# Editing a nanobody against a DUF3168 protein

The target is a DUF3168 domain-containing protein from Beutenbergiaceae, and the sequence used here may cover just one domain.

Target sequence: MIDLTLVLTAAAGRLAAAGVADYEPDGVYPSGATGVVLKNMPTGPDRVVVLNAYQPGGTPDPNDPVETVMLQLRTRGIAYPPTDVDDLAEAAVAALSGHRAVWPGLYVSRSYRISSAQLGADQNRRQERTDNLHLTLTR

The binder starts as this nanobody: QVQLQESGGGLVQAGGSLRLSCAASGNISSFDFLGWYRQAPGKEREFVAAIIGGGQLVYADSVKGRFTISRDNAKNTVYLQMNSLKPEDTAVYYCASGGKNYWGQGTQVTVSS

A model of the two together, with the target as the first chain:
Amino acid sequence: MIDLTLVLTAAAGRLAAAGVADYEPDGVYPSGATGVVLKNMPTGPDRVVVLNAYQPGGTPDPNDPVETVMLQLRTRGIAYPPTDVDDLAEAAVAALSGHRAVWPGLYVSRSYRISSAQLGADQNRRQERTDNLHLTLTR
Amino acid sequence: QVQLQESGGGLVQAGGSLRLSCAASGNISSFDFLGWYRQAPGKEREFVAAIIGGGQLVYADSVKGRFTISRDNAKNTVYLQMNSLKPEDTAVYYCASGGKNYWGQGTQVTVSS
């Protein structure tokens, strides 16, 4: 069974390496930063990608080392323009999608977006959306 | 550990409907992921629908608006209502749960044109 914490930190590292967002393990960012945060949507910065992971199925078959993870991105953009969230989300999805990718500490044989949804604005007019990715991991 | 048993598959004409059931042998109320995948011959298993986190519903774009996932915690059962079925929906459908990952044996859905 894959360590979901490893998946989250590997994805965060991939986003940082691609220049999409900064990743600080303590989750603290200056107000103008674009940050990656694990699990929970923070009060700041305005621009953020929040990562969650869910494991729908690993197989008990010892001859099939393939594991499946759903990676959810919850993205928030700056208040204006309201489309900033879409620019950030599409950049993040693009960086995390593909075949035979090496993320920091994790080999991802395939990743692709399975769904997206707009969540509307928060109390500070910052738009949010989710994008869900299917990950196929080996080992 | 939880064991999963799928049922409700069958042969149906395009445009028709089926309801799949997934009976679990244990308590499913606390799971972070309850969902359905499908696999057509010669293809990789692909995501269909899930209930995640505190009850968020997620659907693959290919089934959104046609399929509805639900659950009955008292019966430890997950359902997939499939409407407006298309030949490309033909596959073996698998129920999956999070936590300790486990796949059922699957139920065949065949949609004829």

The site combines a strand surface, including target Y54, T68, M70, Q72 and I114, with a loop running from Q55 to P60. Binder F33, Y37, F47 and I52 lie against the strands, while CDR3 and W103 meet the loop. Every structure and binding effect described here is computed, not measured.

Each round edits the best design so far, called the template, and is compared with it.

## The strand surface and the edges of CDR3

Round 1 tries I52L/V58I/G99E, which is predicted to be harmful. In the template, binder I52 rests on target Y54 and M70, binder V58 on target N132, and binder G99 grazes target Q55. The variant cannot be placed reliably. The strand surface may be sensitive to side-chain shape, but the three edits cannot be judged separately.

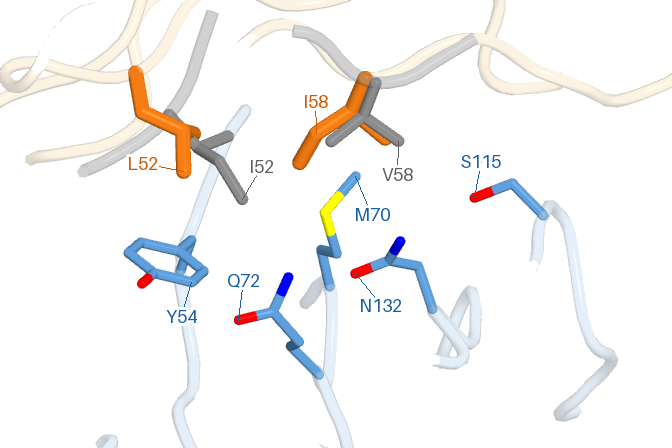
I52L/V58I overlaid on the template's pose near target Y54, M70 and N132, with old side chains gray, new ones orange and target residues blue. The close-ups each come from a single predicted structure, whose polar contacts are dashed; the description keeps to bonds found in a majority of the models.

With Y59W/G99F in round 2, computed binding goes down sharply. Binder Y59 only brushes target I114 and S115, and G99 is similarly peripheral. Large rings might be hard to accommodate at these edges, though there is no dependable pose to check.

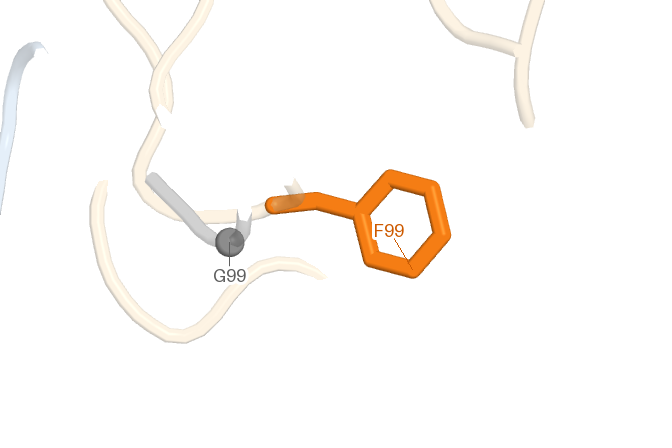
The binder's G99F edit, with no target residue near enough to draw.

Round 3, D32G/Y59F/Y102L, is predicted to be very harmful. It removes the binder side chain at 32, which lies against target Y54, and alters two lightly engaged tyrosines, including Y102 near target G58. Lost packing or a looser CDR1 could be responsible, but the variant's placement is uncertain.

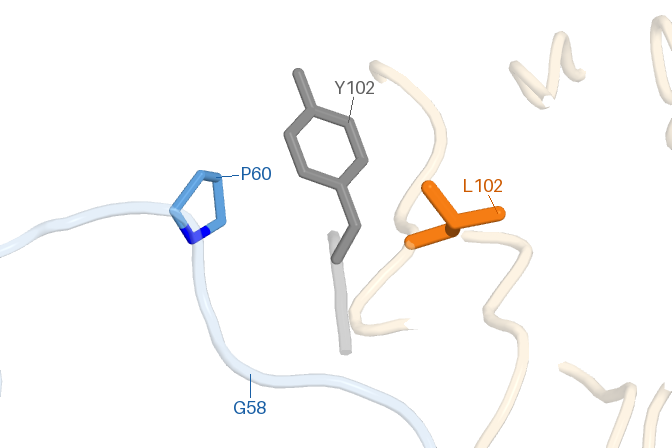
Binder Y102L beside target G58 and P60.

In round 4, F33V/G53S/G98L sends computed binding far down. Binder F33 spans target Y54, P56 and M70, a reach that valine probably cannot match. The two glycines, which skim target Y54 to P56, also gain side chains. No trustworthy pose emerges to distinguish lost packing from crowding.

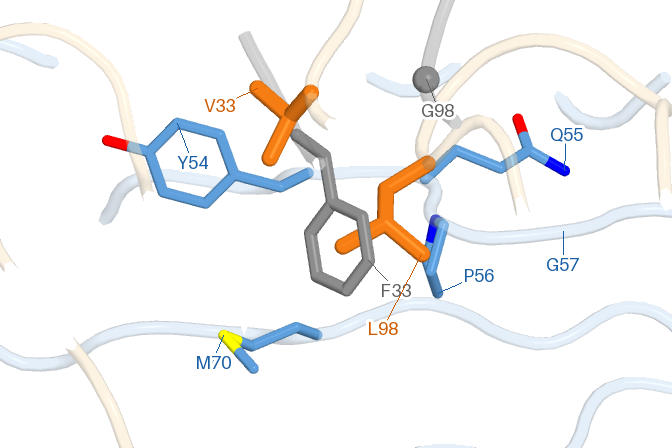
F33V/G98L overlaid on the template's pose, with target Y54, P56 and M70.

Round 5 brings G98N/G99A/N101T and is predicted to be harmless, with no real gain. The binder adopts a different pose. Its N101 hydrogen bond to target Q55 disappears, neither N98 nor T101 holds a contact, and A99 sits against target T136. One set of contacts seems to be traded for a comparable one, and the starting design remains the template.

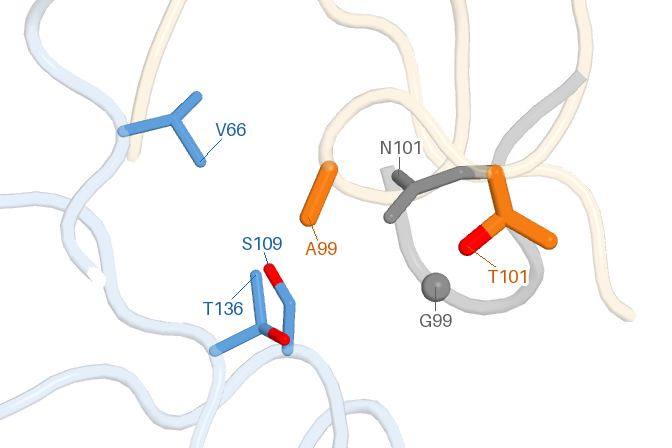
N101T/G99A near target V66, S109 and T136, with the old binder overlaid on the new pose.

## CDR2 and CDR1 on the strands

Round 6 introduces Q56E/Y59V/Y102D, and computed binding goes up substantially. Binder E56 keeps the hydrogen bond that glutamine makes to target Q72, and its charged carboxylate may be the stronger acceptor. Binder V59 only grazes target S115, and D102 has no stable contact.

Elsewhere, binder D61 settles against target S115, binder K100 meets target M1, and binder G98 gains a backbone hydrogen bond with target P56. The benefit may therefore come from how the whole binder sits, and no single edit can claim it. All three enter the template.

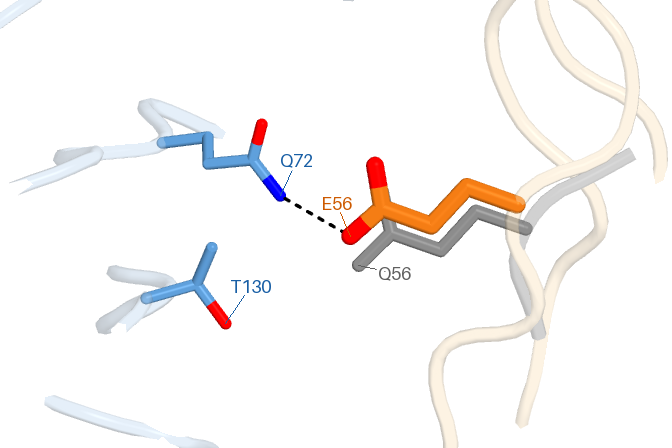
Binder Q56E with target Q72 and T130.

D32G/F33Y/K100R, in round 7, is predicted to do severe harm. It alters both CDR1 residues that rest on target Y54, along with the lysine against target M1, and leaves no reliable pose. Tyrosine's hydroxyl may suit the nonpolar patch poorly, but D32G is just as suspect, having also featured in round 3.

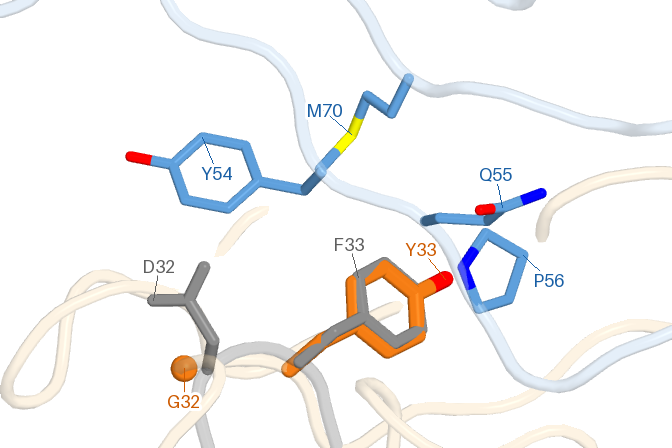
Binder F33Y/D32G with target Y54, Q55, P56 and M70.

## CDR3 along the target loop

Round 8 tests G98H alone, and computed binding goes down. The histidine reaches target M1, but glycine's backbone hydrogen bond with target P56 is gone. Binder K100 also leaves M1, and binder N101 loses a backbone bond with target G58. In this pose, a side chain at 98 appears to disturb the pairing of the two backbones.

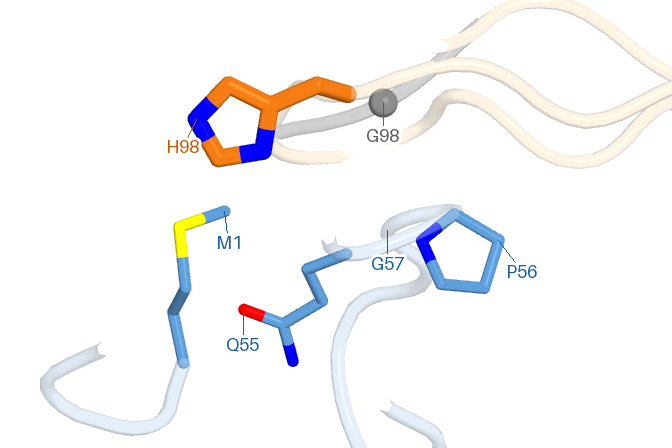
Binder G98H among target M1, Q55, P56 and G57.

For round 9, E56Q/G99T/D102Y is predicted to be harmful. Binder Q56 still bonds to target Q72, T99 makes no lasting contact, and Y102 gains packing on target T59 and P60. However, the backbone bond from binder G98 to target P56 is lost, which may outweigh that packing. Two of these edits undo parts of round 6, but G99T prevents a clean reading of them.

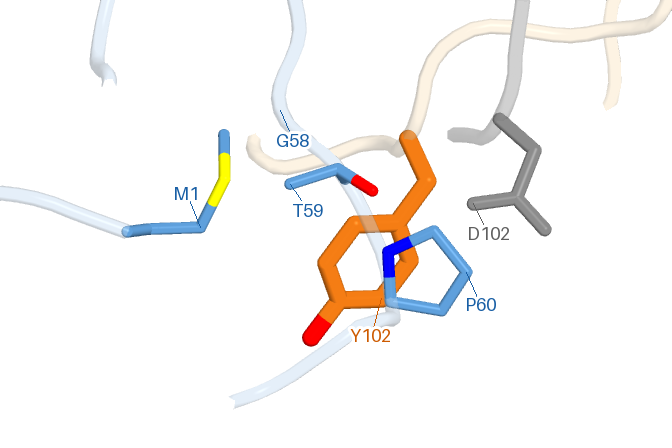
Binder D102Y with target M1, G58, T59 and P60.

Round 10 makes the single edit G99W, and computed binding drops steeply. The tryptophan finds no stable partner. Binder S97 gains a backbone bond with target G57, but binder A96 and G98 lose their contacts with target P56, and binder N101 loses its bond with target G58. The bulky ring probably reshapes CDR3, which would also fit G99F in round 2.

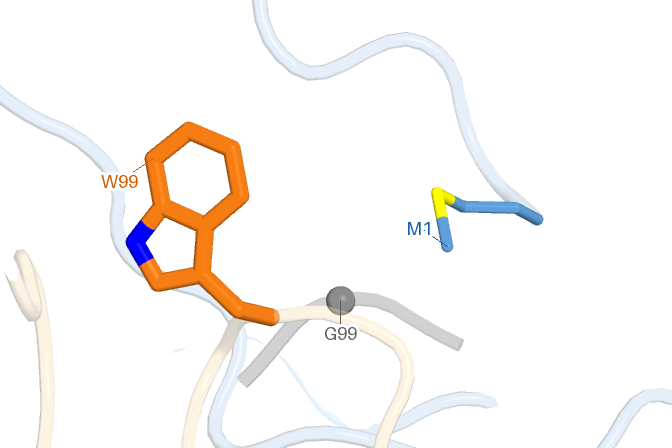
Binder G99W with target M1.

G99E/K100N, in round 11, is predicted to be helpful, and both edits join the template. Neither new residue holds a target contact, while the lysine's packing on target M1 and binder N101's backbone bond with target G58 both disappear. The contacts do not explain this gain. G99E also appears in round 1, a reminder that a losing combination does not rule out each of its members.

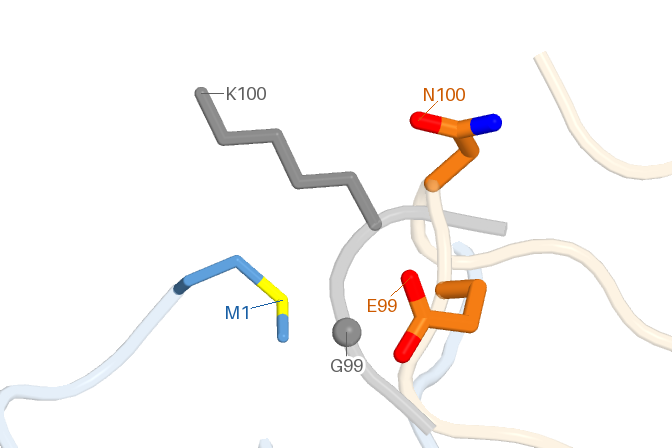
Binder K100N/G99E with target M1.

With N101I in round 12, computed binding falls. Binder N101 lies against target G58, whereas isoleucine only brushes target G57. A new backbone bond between binder S97 and target G57 does not make up the difference. This glycine-rich stretch offers mostly backbone, which plausibly suits a polar amide better than a branched hydrocarbon.

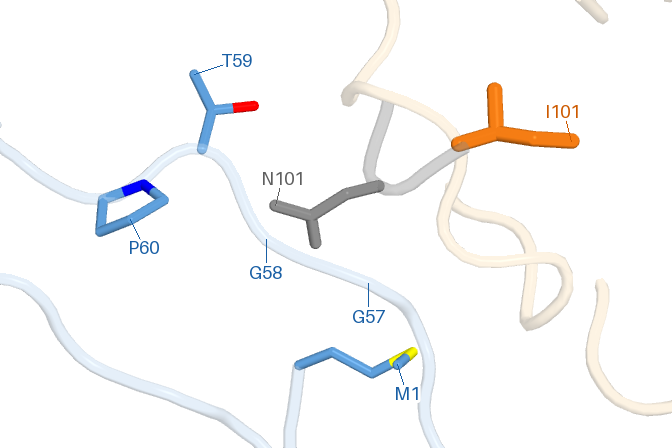
Binder N101I beside target M1 and G57 through P60.

Round 13 is S97G, which is predicted to help and is carried forward. Binder position 97 keeps its backbone bond with target P56, while binder N101 and W103 gain hydrogen bonds to the backbones of target Q55 and G58, respectively. Glycine's small size and flexibility may let its neighbours settle closer to the loop.

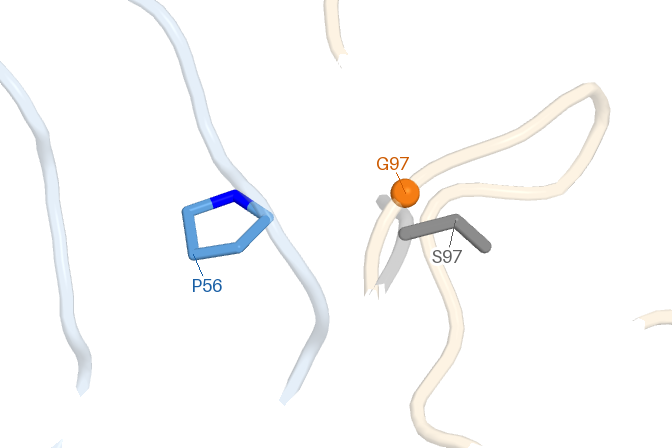
Binder S97G next to target P56.

## The patch around target Y54 and P56

Round 14 combines F33Y/N101G, and computed binding goes down heavily. Binder Y33 rests on target Q55 and P56, giving up phenylalanine's contacts with Y54 and M70. Binder G101 lacks the hydrogen bonds to target Q55 and G58, and binder A96 comes off target P56. Both strand and loop contacts suffer, so either edit could be responsible.

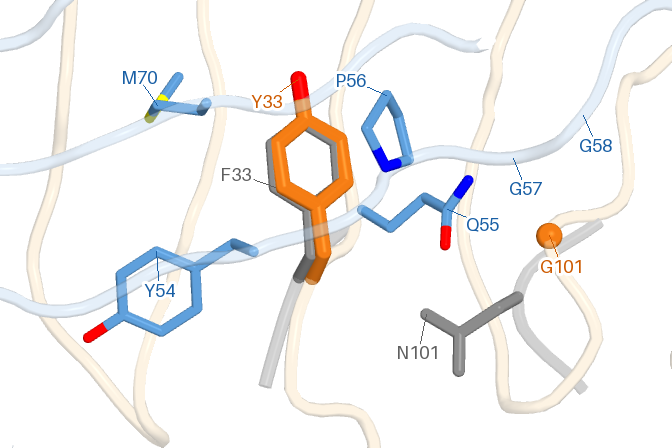
Binder F33Y/N101G with target Y54 through G58 and M70.

In round 15, D32F/F33W/V59L is predicted to be strongly harmful. Two larger aromatics replace the binder residues on target Y54, and leucine replaces a valine that hardly reaches target S115. Crowding around Y54 is a reasonable guess, but the variant has no credible pose to confirm it.

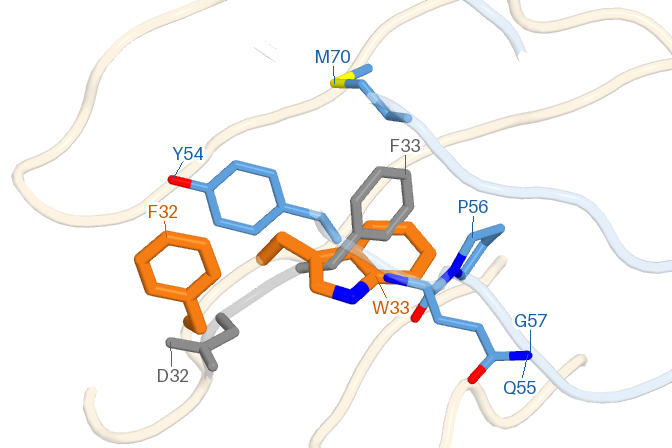
F33W/D32F overlaid on the template's pose, with target Y54, P56 and M70.

## The whole interface

The best design is the template from round 13: QVQLQESGGGLVQAGGSLRLSCAASGNISSFDFLGWYRQAPGKEREFVAAIIGGGELVVADSVKGRFTISRDNAKNTVYLQMNSLKPEDTAVYYCAGGENNDWGQGTQVTVSS

It carries Q56E/Y59V/S97G/G99E/K100N/Y102D. Its computed binding is far better than that of the start, and its interface is modelled with confidence.

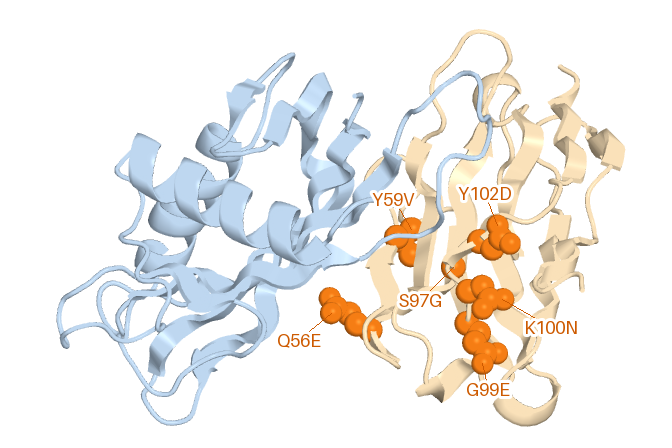
The final complex, with the target pale blue, the binder pale orange and side chains that differ from the start as orange spheres.

On the strands, the predictions favor a fitted, largely hydrophobic surface: binder F33 and I52 over target Y54 and M70, Y37 on target P56 and T68, and F47 on target M70 and I114. At the rim, binder D32 rests on target Y54, E56 hydrogen-bonds to target Q72, and D61 pairs with the backbone of target I114. Every variant that changes binder D32, F33 or I52 fares worse, although always alongside other edits.

Along the target loop, the predictions favor a CDR3 that can bring its backbone close. That means small binder residues at A96, G97 and G98, an amide at N101, and the ring of W103 against target P56, G57 and P60. Binder D102 adds a backbone bond with target P56, and polar E99 and N100 are favored as a pair. The things to avoid are large aromatics at binder position 99, bulk at 98, a branched hydrophobe at 101, and edits that pull residue 33 away from target Y54 and M70.